Design review of a minibinder against a Pseudomonas pyocin domain protein

The binder covered a largely helical surface of an S-type pyocin domain-containing protein from Pseudomonas. Near the target's C-terminus, a helix presented a run of acidic side chains followed by an aromatic and aliphatic patch. The rest of the site took in a polar loop near the N-terminus and helices and loops from the middle of the chain. All structures and outcomes here were predicted by a computer model of the interface, and none was measured.

Target sequence: MDWGTATVTQQGLEAVKLHISRLNQSDANDVMVKRLENILSGNIDITDTDRRYYTHEMRELERFRSLGLADDFSPEPGSPVWNNAHTATLEDFKVRDHESLLYTPEALAKADLQDERDYQKFLKEMSQ

Starting design, a minibinder of 64 residues: GESDEPLPYETFKKLMRYWRRDRGMFARVARQHGFDTLLELARAPPDQNEAVLRDLEAEAERHR

Co-folded model of the target and the binder:
Amino acid sequence: MDWGTATVTQQGLEAVKLHISRLNQSDANDVMVKRLENILSGNIDITDTDRRYYTHEMRELERFRSLGLADDFSPEPGSPVWNNAHTATLEDFKVRDHESLLYTPEALAKADLQDERDYQKFLKEMSQ
Amino acid sequence: GESDEPLPYETFKKLMRYWRRDRGMFARVARQHGFDTLLELARAPPDQNEAVLRDLEAEAERHR
Repeated sequence: MDWGTATVTQQGLEAVKLHISRLNQSDANDVMVKRLENILSGNIDITDTDRRYYTHEMRELERFRSLGLADDFSPEPGSPVWNNAHTATLEDFKVRDHESLLYTPEALAKADLQDERDYQKFLKEMSQ
Repeated sequence: GESDEPLPYETFKKLMRYWRRDRGMFARVARQHGFDTLLELARAPPDQNEAVLRDLEAEAERHR
């Protein structure tokens, strides 16, 4: 899938959401999914960052499928299957891939706020 | 005291981002060091959580 010509479809958006549901919750991903919804509805214009994000998540899902994994399968952490899918995904972004290539500034700001909130929870749990 | 200080924010942030972005790699590397969860790792002595972080960074760099 070539990210430069990616077009968001309802089926593609559902695929992104499916794959994201397998990951630990991330406010940055929530922002990007909302952007894709607004792009599909015509409320905002797609950007290159959106195309890279959309294609990245679609490629992750397609790699799980190519390994014979059911769509509702979540591999055990550390399994060879999971590691192989991760390795292939990293090679797709061989340019010095930074969060700014996959996430808009708004999504990154939400990630920073989430990191700070999660750290405060950790400090509170440490004190107990 | 040093035993009262939690893991520094910047180290916690790096671990958290690996945990969110690549659950499989995080779990595999953490288990090699004897940790099952992010919280267990975050509570470990500094030399242990730094060793895990170094391994996470090395694994990520091998894949650029």

In the starting model, the binder's first helix lay against the target's acidic helix, while its second, third and fourth helices made more scattered contacts. Each variant was compared with the working design, meaning the best one up to that point.

The first trial made the edit Trp19Ser in binder helix 1, where the tryptophan rested on target Asn24 and hydrogen bonded to it through the backbone. Predicted binding was about the same, and the edit was not kept. Serine made no steady contact, and binder Arg23 lost its hydrogen bond to the backbone of target Arg22, so these interactions appeared dispensable.

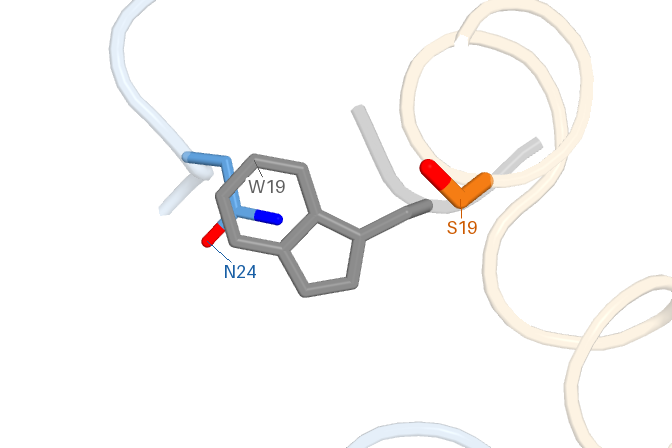
Trp19Ser beside target Asn24, with the old side chain gray, the new one orange and target residues blue, as in all the close-ups. In every panel, a dashed line is a polar contact in that particular model; some don't hold up in repeat predictions, and the text doesn't count them.

Trial 2 combined Pro8Ile, at a loop residue that grazed target Tyr119, with Met16His, at a helix 1 residue lying against target Asp118. The variant was predicted to bind more weakly and was dropped. The model could not place it reliably. A looser loop or a poor fit of the rigid histidine ring could have been responsible, but the edits were not separated.

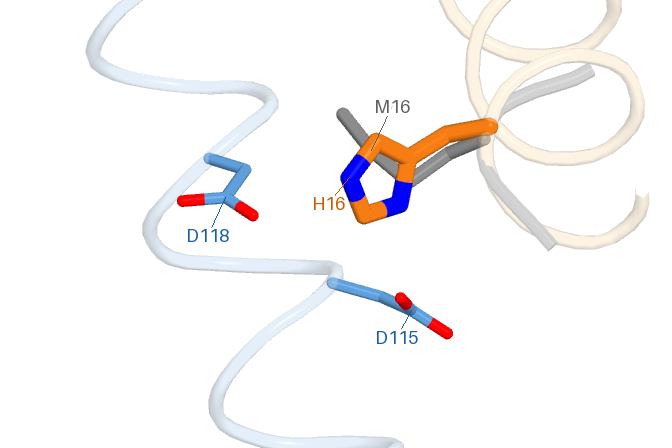
Met16His near target Asp115 and Asp118, with the variant overlaid on the earlier design's pose.

Arg20Thr, in trial 3, replaced a helix 1 arginine that formed salt bridges with target Asp115 and Asp118 and touched Ser26 and Gln114. The modelled interface deteriorated, so arginine stayed. No dependable arrangement emerged, but a short, neutral threonine presumably could neither span that gap nor pair with the acids.

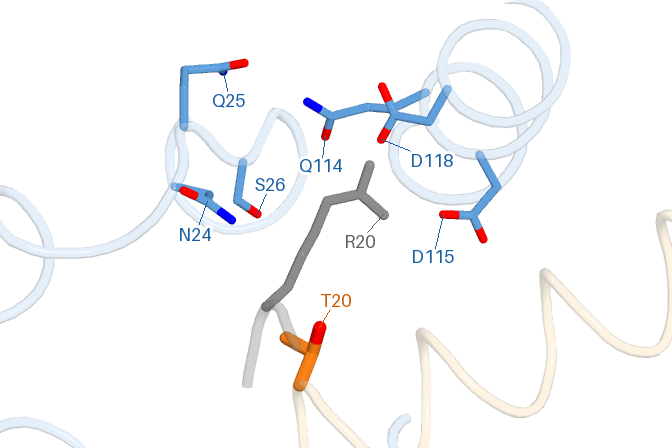
Arg20Thr with target Ser26, Gln114, Asp115 and Asp118.

Trial 4 tested Pro6Arg in the binder's opening loop, where proline sat against target Leu123. Weaker binding was predicted, and the edit was set aside. The variant's position was uncertain. A flexible, charged side chain may have suited this hydrophobic end of the target helix less well than the compact proline ring.

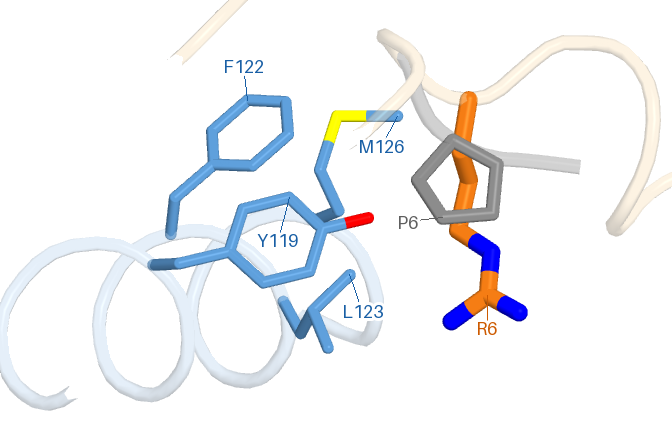
Pro6Arg overlaid on the earlier design's pose, near target Tyr119, Phe122, Leu123 and Met126.

In trial 5, His63Asn changed a helix 4 residue that leaned on target Thr87. The modelled interface held roughly level, and the working design kept histidine. Asparagine only brushed target Leu90, which suggested that the contact with Thr87 contributed little.

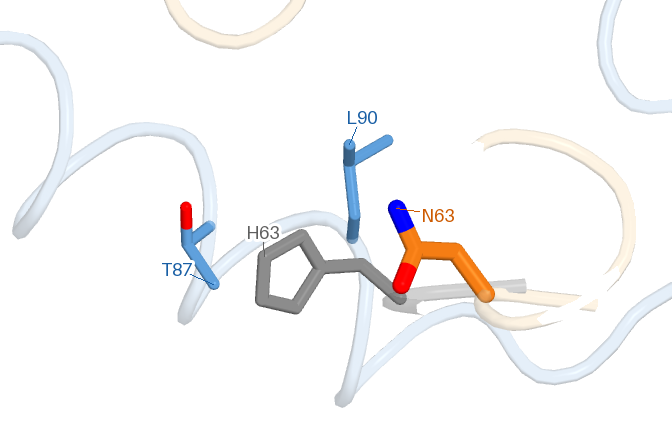
His63Asn with target Thr87 and Leu90.

Trial 6 paired Pro8Phe with Asp22Leu. The proline lay at the edge of target Tyr119, while the aspartate, in the loop after helix 1, touched and hydrogen bonded to target His86. This pair was predicted to bind more weakly and was not adopted. Its placement was unreliable. Leucine's side chain could not have supplied the hydrogen bond, although losing the proline was also a possible cause.

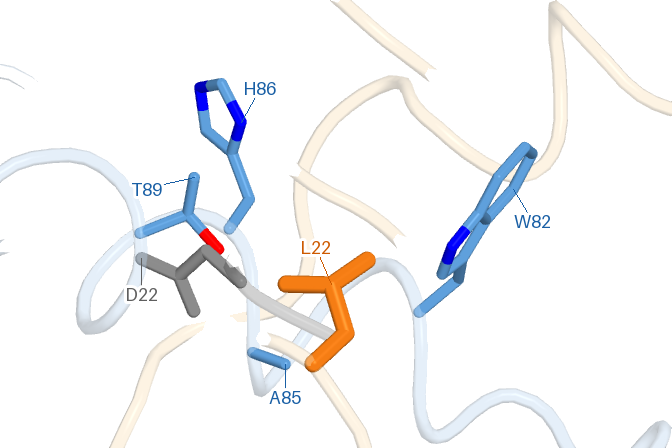
Asp22Leu among target Trp82, Ala85, His86 and Thr89.

Trial 7 introduced Arg28Tyr in helix 2, where arginine lay against target Asn83 and formed a hydrogen bond with it. The modelled interface improved, and this variant became the working design. Tyrosine had no steady target contact, so its own interactions did not explain the gain. Elsewhere, binder Arg23 settled against target Asn24, and binder Arg64 came near the similarly charged target Arg96. The benefit may have been indirect.

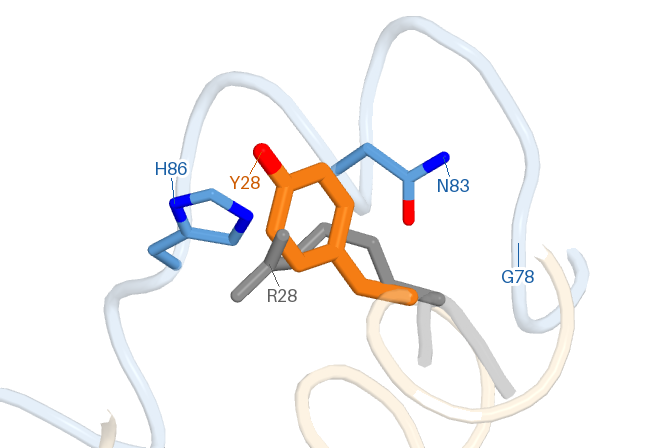
Arg28Tyr with target Gly78, Asn83 and His86.

Lys13Glu and Arg20Glu came together in trial 8, both in helix 1. The lysine touched target Asp115, and the arginine paired with Asp115 and Asp118. Predicted binding was far weaker, and neither edit was kept. The model found no convincing fit, probably because the binder now presented negative charges to an acidic surface, though each edit's share was unknown.

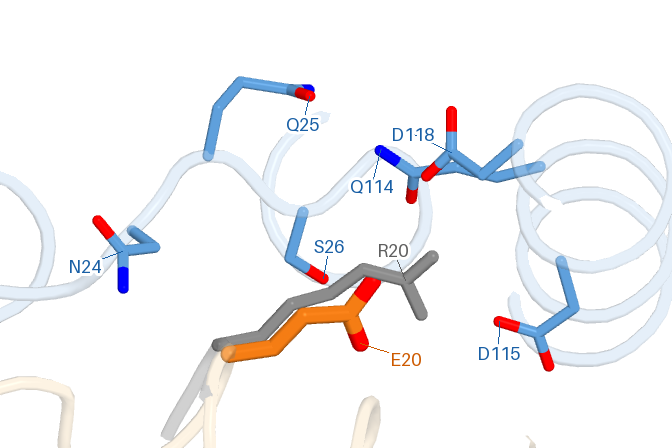
Arg20Glu overlaid on the earlier design's pose, with target Ser26, Gln114, Asp115 and Asp118.

Trial 9 joined Asp22Ile to Arg43Tyr. The aspartate now rested on target Ala88, and the arginine, in helix 3, touched target Met126 and hydrogen bonded to the backbone of Glu125. The modelled interface deteriorated sharply, and the pair was discarded. No trustworthy contacts could be read. As in trial 6, a hydrophobic residue at binder position 22 accompanied a loss, perhaps by disturbing the turn between helices, but again another edit clouded the cause.

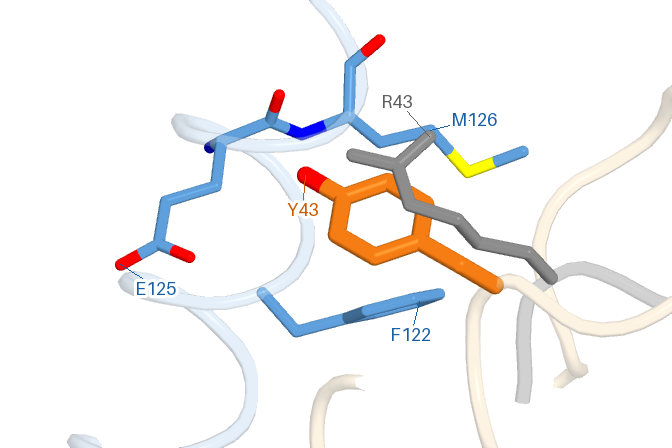
Arg43Tyr beside target Phe122, Glu125 and Met126.

Trial 10 made Arg43Leu alone, replacing the same arginine beside target Glu125 and Met126. There was little change in predicted binding, and the edit was not carried forward. Leucine lay against target Phe122 and Met126, while binder Pro6 reached Met126 and binder Asp22 reached target Phe93. Binder Arg23 lost its contacts with target Asn24 and Ser74, and binder Arg64 moved away from target Arg96. New hydrophobic contact may have roughly offset the lost hydrogen bonds.

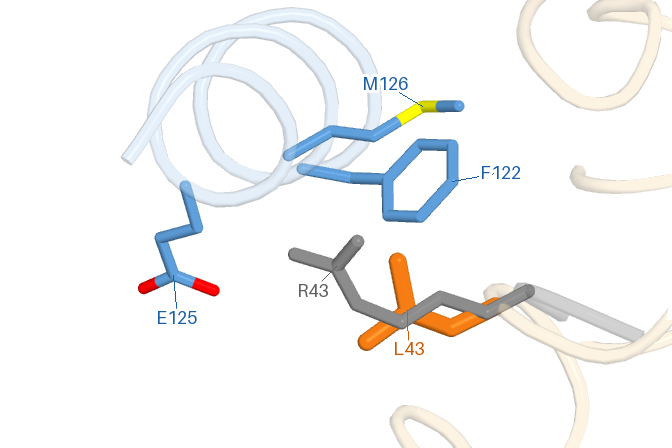
Arg43Leu beside target Phe122, Glu125 and Met126.

In trial 11, Arg20Glu replaced the partner of target Asp115 and Asp118, and Glu59Gln changed a helix 4 residue with no lasting target contact. The variant was predicted to bind far more weakly and was dropped. It could not be positioned with confidence. Repulsion at binder position 20 was the likeliest explanation, given its location and the similar result in trial 8, although the reversal was not tested alone.

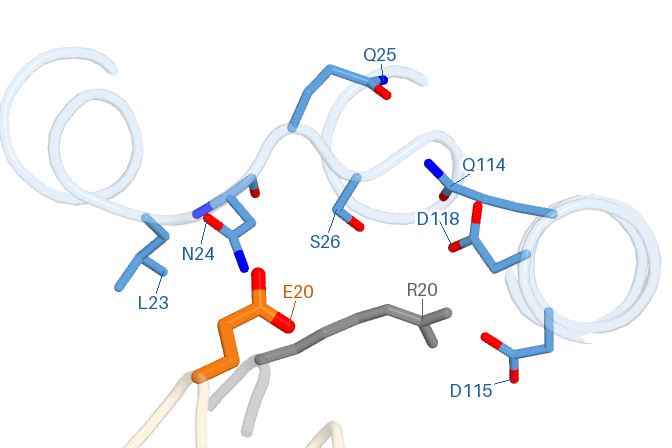
Arg20Glu with the target's Leu23 to Ser26 loop, Gln114, Asp115 and Asp118.

Trial 12 used Arg20Lys, again exchanging the arginine that reached target Ser26, Gln114, Asp115 and Asp118. The modelled interface deteriorated, and arginine was retained. The lysine variant had no well-defined placement. Positive charge alone seemed insufficient, perhaps because arginine's longer reach and flat guanidinium group allowed hydrogen bonds that lysine's amine could not reproduce.

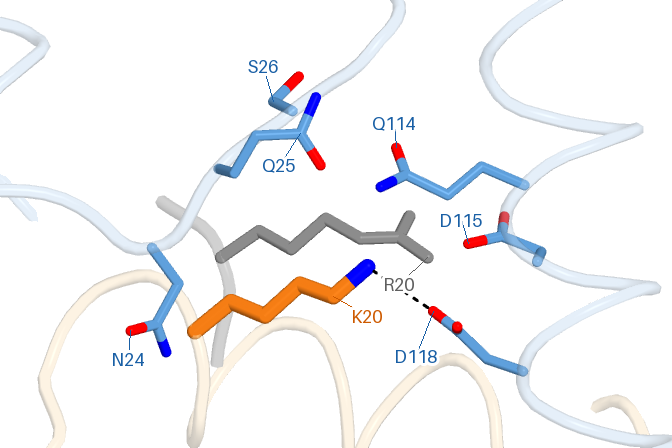
Arg20Lys with target Ser26, Gln114, Asp115 and Asp118.

Trial 13 combined Ala42Leu in helix 3 with His63Tyr in helix 4. The alanine touched target Phe122, while the histidine now lay against target Thr89 and Leu90 and hydrogen bonded to Thr89. Tighter binding was predicted, and both edits entered the working design. Leucine kept the contact with Phe122, and tyrosine skimmed target Leu90, Phe93 and Lys94. Binder Arg20 gained a hydrogen bond to the backbone of target Gln25, while binder Arg23, Leu39 and Arg43 drew away from target Asn24, Phe122 and Met126, respectively. Leucine may have covered the phenylalanine ring better than alanine, but neither edit could be credited alone.

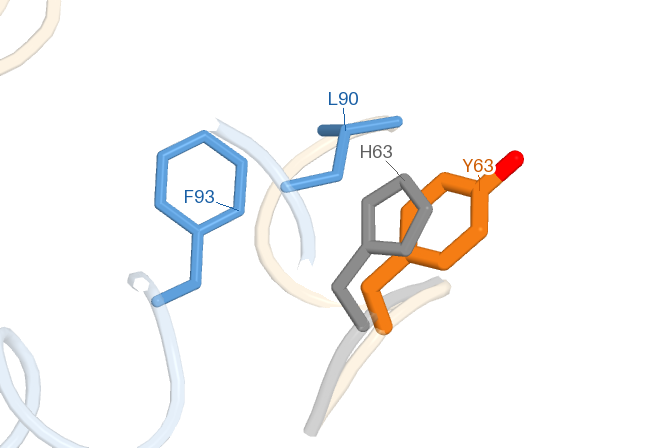
His63Tyr near target Leu90 and Phe93, with the old binder overlaid on the new pose.

Phe12Leu and Arg23Phe made up trial 14. The helix 1 phenylalanine nestled against target Asp118, Tyr119 and Phe122. The helix 2 arginine touched target Leu23 and Trp82 and hydrogen bonded to Ser74 and the backbone of Arg22. A large deterioration of the modelled interface followed, and the pair was rejected. The model gave no reliable complex. Lost aromatic contact at binder position 12, a bulky ring at position 23, or both could have been to blame.

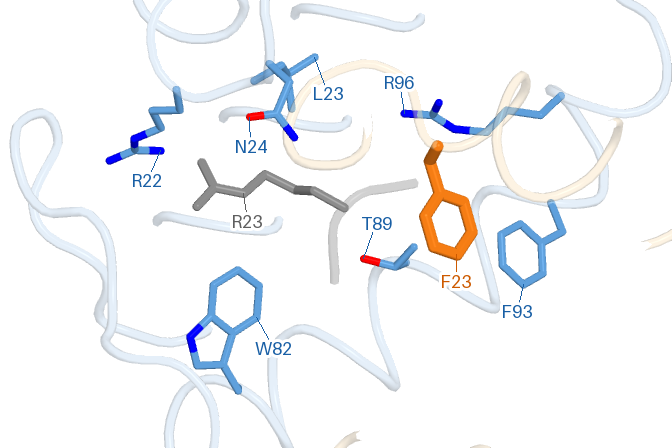
Arg23Phe overlaid on the earlier design's pose, with target residues including Arg22, Leu23, Asn24 and Trp82.

Trial 15 tested Leu42Tyr at the helix 3 position facing target Phe122. The variant was predicted to bind more weakly, so leucine stayed. Tyrosine still met Phe122, but the binder shifted and its Tyr9 lost a backbone hydrogen bond to target Tyr119. The larger, more rigid side chain probably did not fit without displacing the binder.

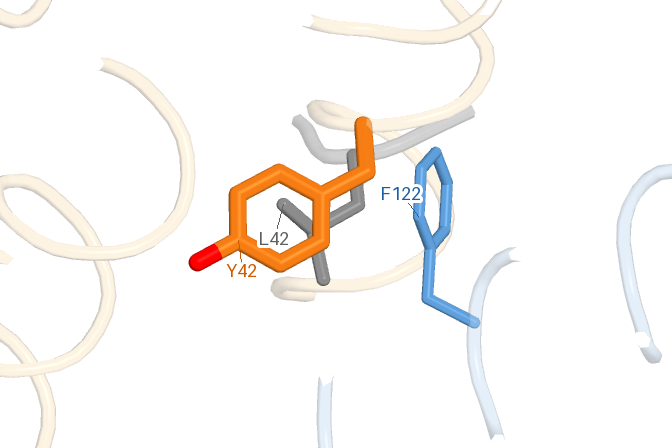
Leu42Tyr against target Phe122.

In trial 16, Tyr9Leu replaced a helix 1 residue that lay across target Asp115, Glu116 and Tyr119 and bonded to Tyr119 through its backbone. Predicted binding hardly moved, and the working design was unchanged. Leucine touched only Tyr119, while binder Met25 met target His86 and binder Arg43 regained target Met126. Either the tyrosine's broader coverage mattered little or these new contacts compensated.

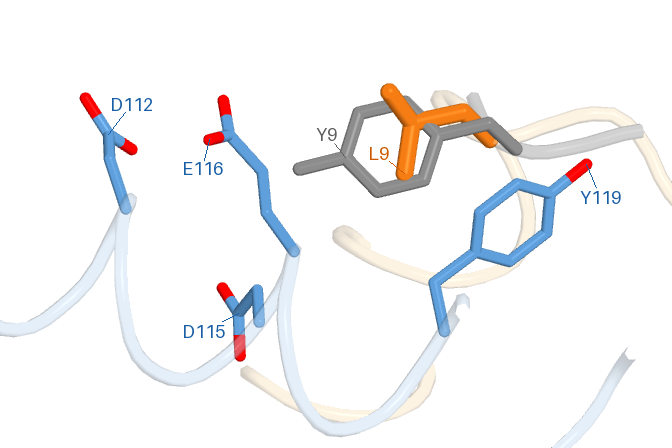
Tyr9Leu with target Asp112, Asp115, Glu116 and Tyr119.

Trial 17 made Phe12Trp, changing the ring that sat against target Asp118, Tyr119 and Phe122. The modelled interface deteriorated, and phenylalanine was kept. Tryptophan held those contacts and added target Asp115, but the binder moved. Its Trp19 lost the backbone hydrogen bond to target Asn24, and its Arg20 lost hold of target Gln25 and Ser26. The extra bulk seemed to lever helix 1 away from the polar loop.

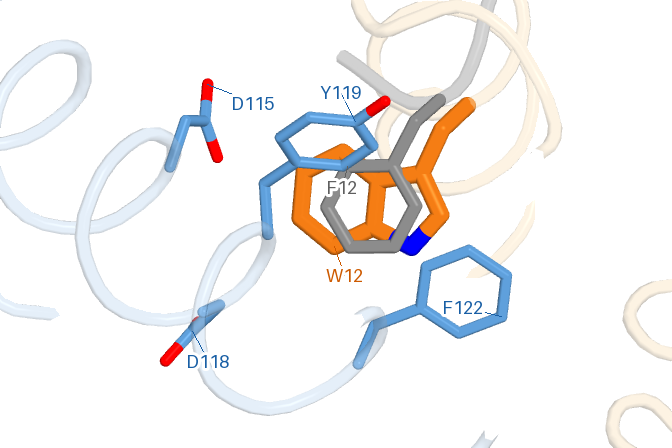
Phe12Trp with target Asp115, Asp118, Tyr119 and Phe122.

Met16Lys, in trial 18, altered a helix 1 residue in light contact with target Asp115 and Asp118. The prediction was for weaker binding, and methionine remained. Lysine did form salt bridges with both acids, and binder Arg21 reached target Glu99. However, the binder shifted and lost the same contacts with target Asn24, Gln25 and Ser26 as in trial 17. The new charge pairs apparently did not make up for the altered seating.

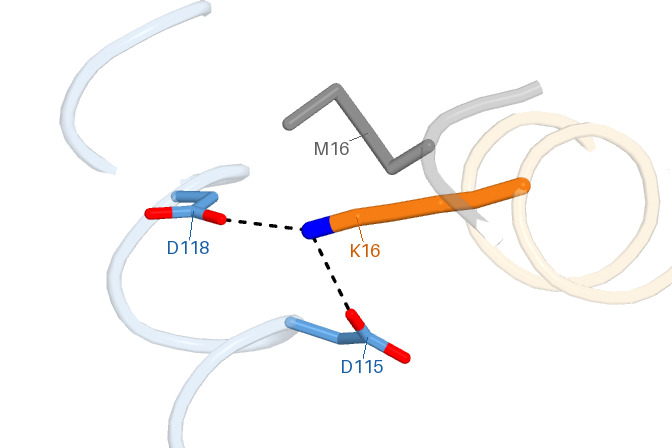
Met16Lys with target Asp115 and Asp118.

Trial 19 placed Arg23Pro at the start of helix 2, where arginine touched target Leu23 and Trp82 and hydrogen bonded to Ser74 and the Arg22 backbone. The variant was predicted to bind more tightly and became the working design. Proline kept only the contact with target Leu23, so added contacts did not explain the gain. Proline often suits the first turn of a helix, and it may have steadied this junction while offering a small nonpolar surface.

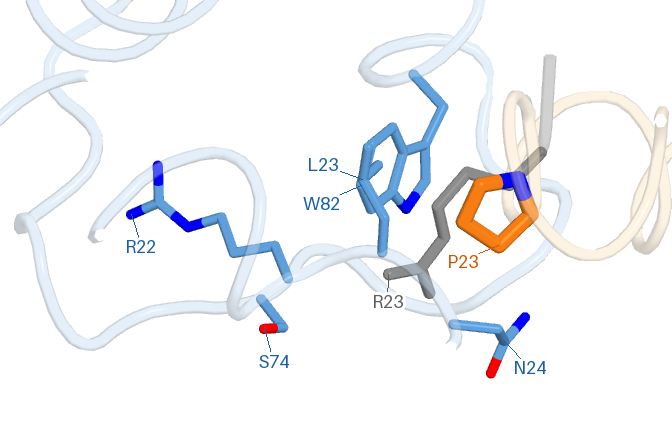
Arg23Pro with target Arg22, Leu23, Asn24, Ser74 and Trp82.

That variant was the best overall. It carried Arg23Pro, Arg28Tyr, Ala42Leu and His63Tyr, and it was predicted to bind far more tightly than the starting design.

Final sequence: GESDEPLPYETFKKLMRYWRRDPGMFAYVARQHGFDTLLELLRAPPDQNEAVLRDLEAEAERYR

Its interface was modelled with confidence. Binder Leu7, Tyr9, Phe12 and Leu42 covered the patch around target Tyr119 and Phe122. Binder Arg17 formed salt bridges with target Glu99, Asp112 and Asp115, and binder Arg21 with target Glu57, while binder Arg20 linked target Asp118 to the Asn24 to Ser26 loop. In helix 2, Pro23 met target Leu23, Ala27 met target Pro77, and Tyr28 now rested on target Gly78, whose backbone hydrogen bonded to that of binder Gly24. Binder Tyr63 touched target Thr87, and binder Asp22 lay near the like charge of target Asp97.

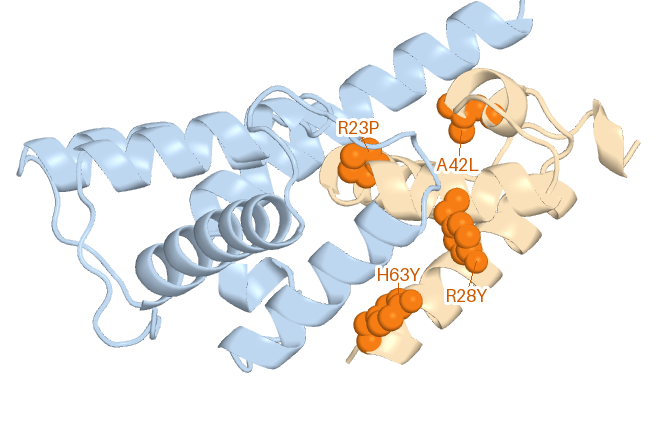
The whole final complex, with the target pale blue, the binder pale orange and side chains that differ from the start shown as orange spheres.

Taken together, the predictions favored a binder whose first helix engaged the target's acidic helix and polar loop at once. Arginine at binder position 20 had the clearest support, since even lysine fell short, while Arg17 and Arg21 made salt bridges whose value went untested. Against target Tyr119 and Phe122, the predictions favored hydrophobic side chains of fitting size: phenylalanine over tryptophan at binder position 12 and leucine over tyrosine at 42. They also favored proline at binder positions 6 and 23, methionine at 16 and tyrosine at 28, with tyrosine at 63 supported only alongside Leu42. Positions 9, 19, 43 and 63 each tolerated a smaller residue. The predictions argued against acidic residues facing the acidic helix, and against added bulk or charge that gained local contacts while unseating the binder. Hydrophobic replacements for binder Pro8 and Asp22 also looked unfavorable, though that evidence came only from paired edits.